Engineer: The target is a bacterial plasmid stabilization protein: MYKIFPYKKAVKYYESLDDKTAKRVNNAIEAISKNPFEGAHIKRLRGTHEGKYRYAVGDLRIVYRVNAEDKTILIEAIGPRGDIYK

The starting nanobody, numbered sequentially along its chain, is: QVQLVETGGGLVQPGGSLRLSCAASGFLLALTNMGWARQVPGKGLEWVSRIDTSSNTYYQDSVKGRFTISRDNAKSTVYLQMNSLKPEDTAVYYCAKVRVDDPDLWTLWGQGTQVTVSS

Co-folded model of the target and the binder:
């Protein structure tokens, strides 16, 4: 399993979620920690976000990077699809 | 469904040690700042220690060098190792979530565990 390290802004967004949405995000991050590279909800990002991945949770996205050598995942952002890639 | 449960309190003689555990459920500990506070008899609630999502630790002056906060995110548990206990450490100890942008804002509290340091 990969270790999770979040950016402060991802923590702040997570803190703002209602219980139902937080539970869905909990399950998503657990799935990312088990296999960060592949899954129906995972896409590898391109362009200005090259080297990053996103996990889709309904209208939300979790954007992250993976350090495979250290087995760590840096959660860079959690937020609405329309806002997350800025 | 979101809760914190403290365990590990008890009666101990001065100079003794205890390890408190705070089991978290319903949220990801890895995405959460956590802390310990205590309610001292006859006094208000005071903070004891905090740990952030990067595992940086912070302590009230009166416990520095004696207490160690730690976390195990895989087990969803926060710990407080208390060494060299003194009668003035007698209190109900609570764990809580601490907001990322305001270390003075503590939101979700456990039920507490009693620590009594007495001969």
């Amino acid at each position: 399993m990969y270790k999770i390290f979040p950016y402060k802004k991802a923590v702040k967004y997570y803190e703002s979620l209602d219980d139902k949405t937080a539970k869905r995000v909990n399950n998503a991050i657990e799935a990312i920690s088990k296999n960060p590279f592949e899954g129906a909800h995972i896409k590898r990002l391109r362009g200005t976000h090259e080297g990053k991945y996103r996990y889709a949770v309904g209208d939300l996205r979790i954007v992250y990077r993976v350090n495979a050598e250290d087995k760590t995942i840096l959660i860079e952002a959690i937020g609405p699809r329309g806002d997350i890639y800025k | 469904q979101v809760q914190l449960v403290e365990t590990g309190g008890g009666l101990v003689q001065p100079g003794g040690s205890l390890r408190l555990s705070c089991a978290a459920s319903g949220f990801l500990l890895a995405l959460t700042n956590m802390g310990w506070a205590r309610q001292v008899p006859g006094k208000g609630l005071e903070w004891v220690s905090r740990i952030d999502t990067s595992s940086n630790t912070y302590y009230q002056d009166s416990v520095k060098g004696r207490f160690t906060i730690s976390r195990d995110n895989a087990k969803s548990t926060v710990y407080l190792q208390m060494n060299s206990l003194k009668p003035e450490d007698t209190a109900v100890y609570y764990c809580a979530k601490v907001r990322v942008d305001d270390p003075d804002l503590w939101t979700l509290w456990g039920q507490g565990t009693q620590v009594t340091v007495s001969s």

Analyst: All structures and binding effects here come from computed models of the complex, not from measurements.

Engineer: What does A30S/V100A, in the nanobody's CDR1 and CDR3, do in the first round?

Analyst: Predicted affinity decreases sharply. Originally, A30 rests against target I4, while V100 sits among the target's helical residues K8, V11, K12 and E15, its backbone hydrogen-bonded to E15. The variant cannot be placed reliably, and this round cannot separate the two substitutions.

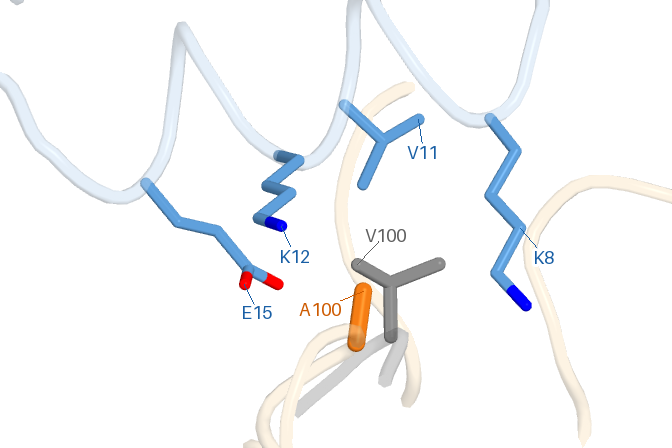
V100A beside target K8, V11, K12 and E15, with the old side chain gray, the new one orange and target residues blue. These views use one predicted model apiece and draw its polar contacts as dashes; the discussion ignores those that don't recur across predictions.

Engineer: What about V100M alone?

Analyst: Computed binding goes down. Methionine keeps the backbone hydrogen bond and still meets target K8, V11 and K12, but no longer packs against E15. Compact, branched valine may fit this helical surface better than a long, flexible chain.

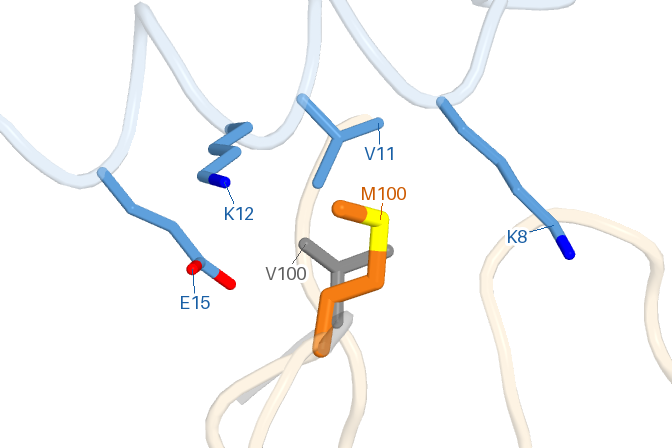
V100M with target K8, V11, K12 and E15.

Engineer: And V100R?

Analyst: It is computed to be strongly unfavorable, with no dependable binding pose. Arginine would bring bulk and positive charge to valine's place beside target K8 and K12, so crowding and repulsion are both plausible.

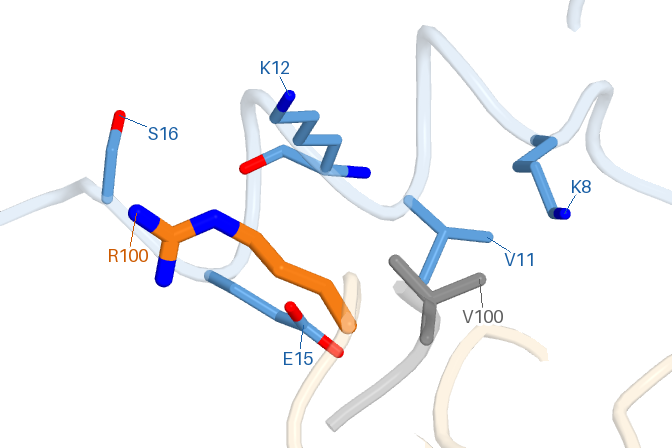
V100R laid onto the earlier design's pose, with target K8, V11, K12, E15 and S16.

Engineer: How does L28F/T53I, in CDR1 and CDR2, fare?

Analyst: Predicted affinity is far lower. In the parent sequence, L28 lies against target N26 and I29 and makes a backbone hydrogen bond to Y14, while the binder's T53 touches target P6 and V11. Either larger side chain might overfill its site, but the modelled complex is too uncertain to say.

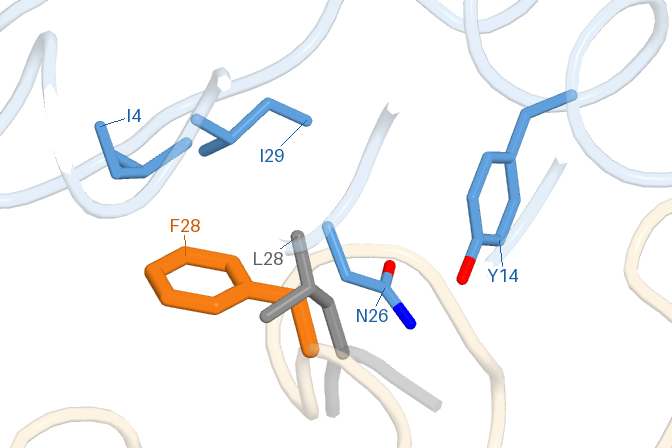
L28F with target I4, Y14, N26 and I29.

Engineer: What happens with A30I/V100H?

Analyst: Computed binding goes down steeply, and no convincing arrangement emerges. Isoleucine adds bulk where alanine meets target I4, and histidine puts a polar ring in valine's spot on the target helix. Either could be responsible.

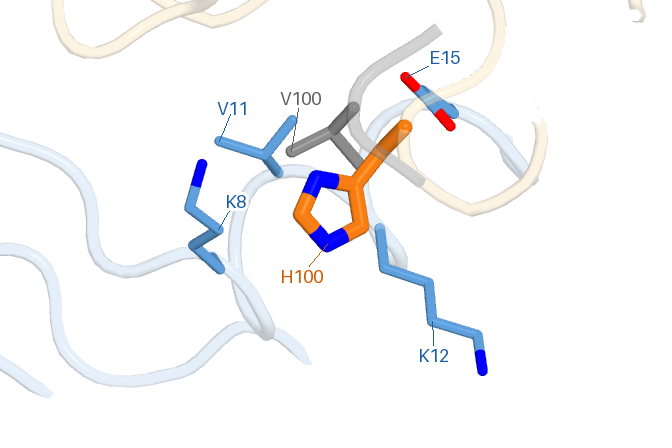
V100H with target K8, V11, K12 and E15.

Engineer: And A30S/R99K?

Analyst: Predicted affinity is essentially unchanged, so the parent sequence stays. Serine preserves the contact with target I4. In CDR3, R99 packs and forms a salt bridge with target E15, which lysine only grazes. That bridge may be dispensable, unless the substitutions offset each other.

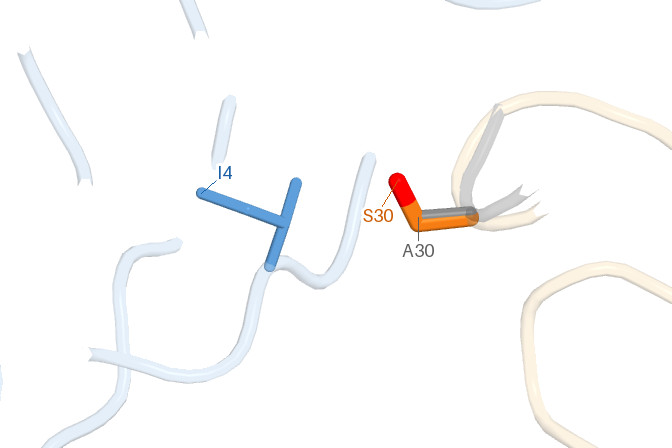
A30S with target I4.

Engineer: What does V100A do by itself?

Analyst: Predicted affinity decreases. Alanine retains the backbone hydrogen bond to target E15 but gives up the packing against K8, V11, K12 and E15, suggesting that valine's side chain matters. The drop is smaller than in the first round, so A30S apparently adds harm in that pairing.

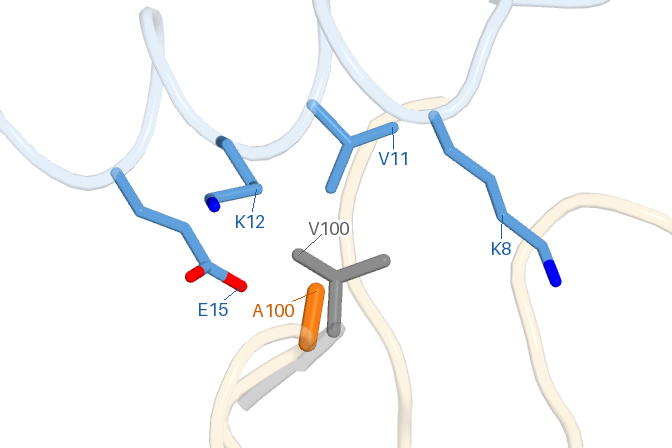
V100A with target K8, V11, K12 and E15.

Engineer: How about L28G/R99S?

Analyst: The pair is computed to be very unfavorable, leaving the nanobody's placement unresolved. Glycine removes the side chain that meets target N26 and I29 and may loosen CDR1, while serine cannot form a salt bridge with target E15. Their separate costs are unknown.

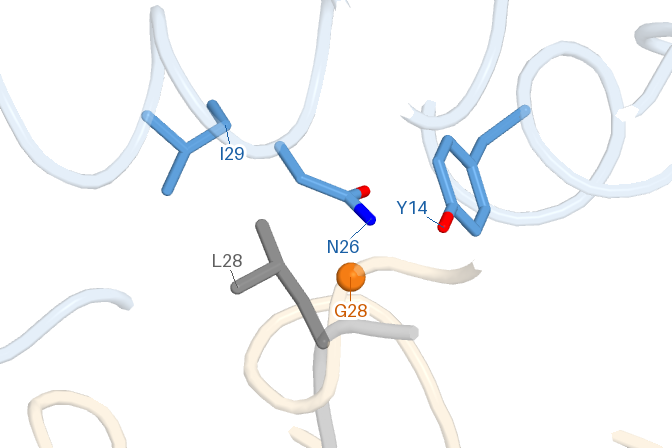
L28G with target Y14, N26 and I29.

Engineer: What comes of L31E in CDR1?

Analyst: Predicted affinity is much lower, and there is no trustworthy pose. L31 occupies a hydrophobic patch formed by target P6, Y14 and I29. Burying a carboxylate there would probably cost its hydration with little in return.

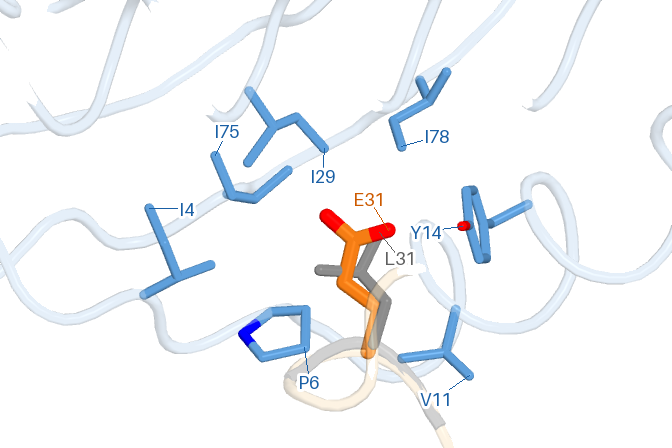
L31E laid onto the earlier design's pose, with target residues including P6, Y14 and I29.

Engineer: And V98Y in CDR3?

Analyst: Computed binding goes up, and V98Y joins the parent sequence. Both valine and tyrosine merely brush target E15, so direct contacts don't explain the gain. The binder's D101 does lose its proximity to the like-charged E15, which hints at a loop adjustment that eases repulsion.

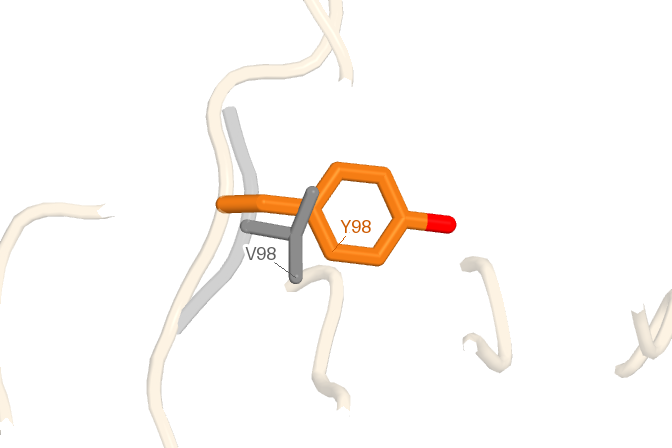
V98Y, with no target residue close enough to be drawn.

Engineer: What does D101Y do in the same loop?

Analyst: Predicted affinity decreases greatly. In the parent sequence, D101 lies against target K12 and forms a salt bridge with it. The variant has no reliable pose, plausibly because tyrosine removes that charge pairing and adds a large ring.

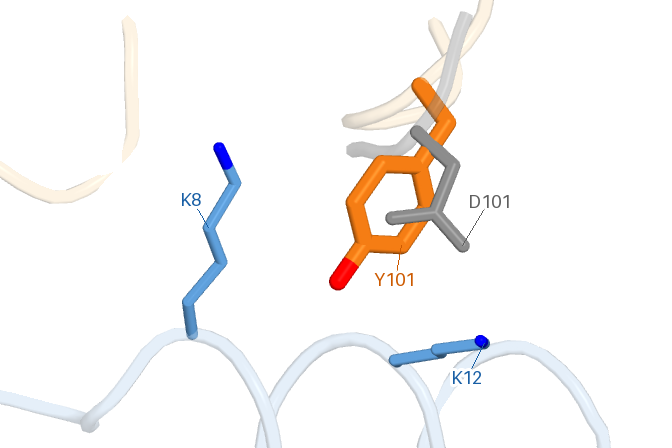
D101Y with target K8 and K12.

Engineer: How does A30M fare?

Analyst: It is computed to be highly unfavorable, and the complex becomes uncertain. Alanine and serine both fit against I4 on the target's strand, whereas methionine may need more room than exists. The earlier round containing A30I is consistent with that reading.

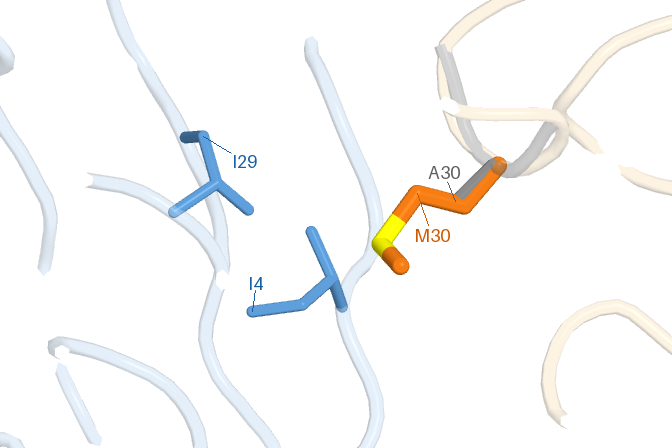
A30M with target I4 and I29.

Engineer: What about L31F?

Analyst: Predicted affinity is higher, so L31F is carried forward with V98Y. Phenylalanine keeps leucine's contacts with target P6, Y14 and I29 and also reaches A10, V11, I75 and I78. The ring seems to fill a hydrophobic pocket between helices and strands more completely. Elsewhere, the binder's L28 gains packing against target Y14, and its T53 loses contact with target P6.

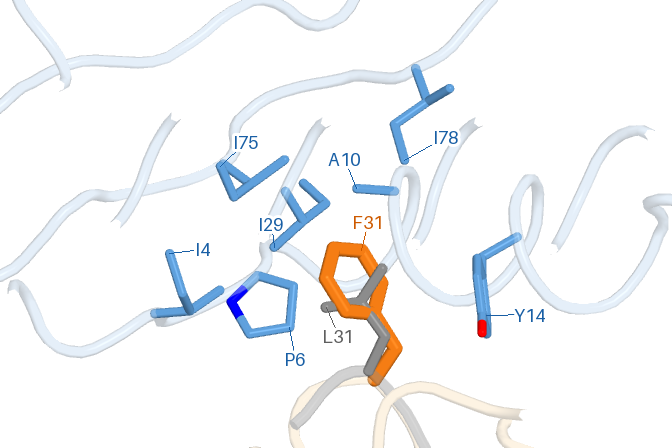
L31F with target I4, P6, A10, Y14, I29, I75 and I78.

Engineer: And F31Y/R99K?

Analyst: Computed binding goes down sharply, with no credible pose. Tyrosine would push a hydroxyl into the largely nonpolar pocket around F31, and lysine replaces the arginine paired with target E15. R99K was tolerated alongside A30S, so the hydroxyl is the likelier cause, though it is not isolated here.

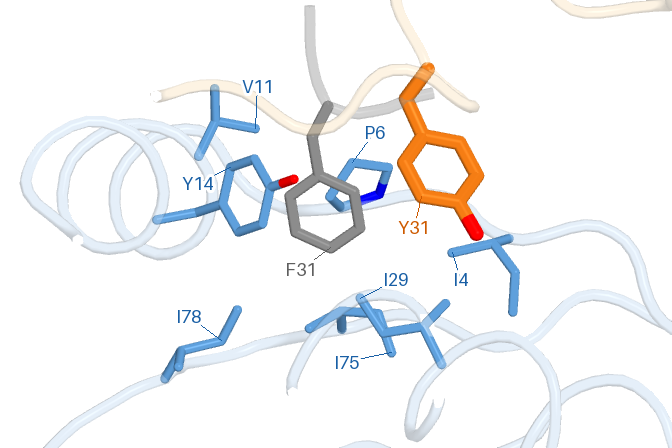
F31Y with target I4, P6, V11, Y14, I29, I75 and I78.

Engineer: What happens with F27L/D101S, in CDR1 and CDR3?

Analyst: Predicted affinity is lower. F27 lightly touches target Y14 and N26, while leucine makes no lasting contact. Serine gives up D101's packing and salt bridge with target K12 and only skims E15. The binder also loses L28's backbone hydrogen bond to target Y14 and R99's salt bridge to target E15, so both loops may contribute.

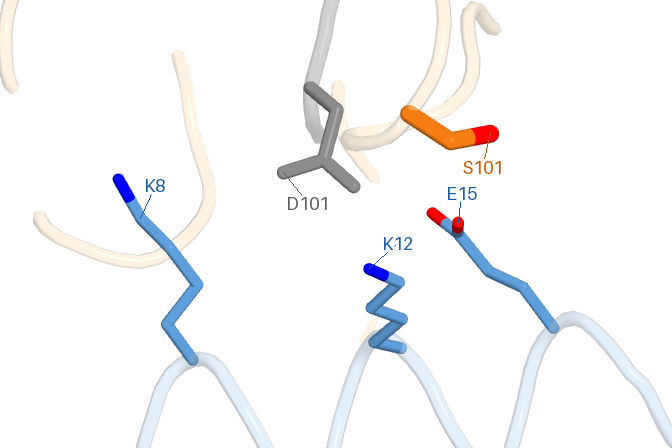
D101S with target K8, K12 and E15.

Engineer: How about S54D/R99K, in CDR2 and CDR3?

Analyst: Predicted affinity increases, and both substitutions enter the parent sequence. S54 rests against target F5, which aspartate scarcely reaches. Lysine packs against target E15 in place of arginine's salt bridge, and the binder's V100 loses contact with target K8. These changes don't account for the gain, and neither substitution can take sole credit.

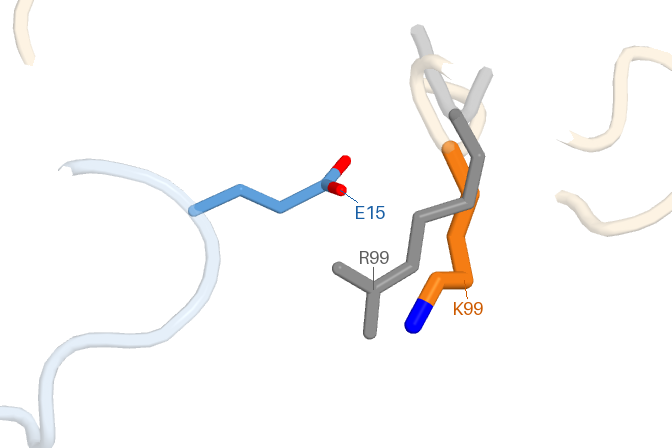
R99K with target E15.

Engineer: Which design comes out best overall?

Analyst: The one carrying L31F/S54D/V98Y/R99K, with a confidently modelled interface and far higher predicted affinity than the start: QVQLVETGGGLVQPGGSLRLSCAASGFLLAFTNMGWARQVPGKGLEWVSRIDTDSNTYYQDSVKGRFTISRDNAKSTVYLQMNSLKPEDTAVYYCAKYKVDDPDLWTLWGQGTQVTVSS

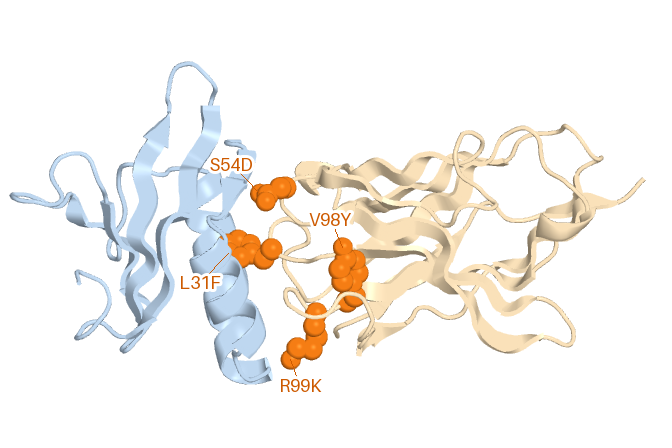
The whole final complex, with the target pale blue, the binder pale orange and side chains that differ from the start as orange spheres.

Engineer: What does this target want from a binder?

Analyst: The predictions favor a hydrophobic CDR1 anchor, with phenylalanine at 31 in the pocket lined by target P6, A10, V11, Y14, I29, I75 and I78. Beside it, they favor a small residue at 30 against target I4. Leucine at 28 seems worth keeping, although it changes only in paired substitutions. Backbone hydrogen bonds link binder G26 to target N26 and binder L28 to target Y14, while T53 in CDR2 meets target V11.

In CDR3, they favor valine at 100 against target V11, K12 and E15, and aspartate at 101 paired with target K12. Tyrosine at 98 helps, probably indirectly, and lysine at 99 is favored together with aspartate at 54. They argue against negative charge or, less certainly, a hydroxyl at 31, bulk at 30, a smaller, longer or positively charged side chain at 100, and losing the acid at 101.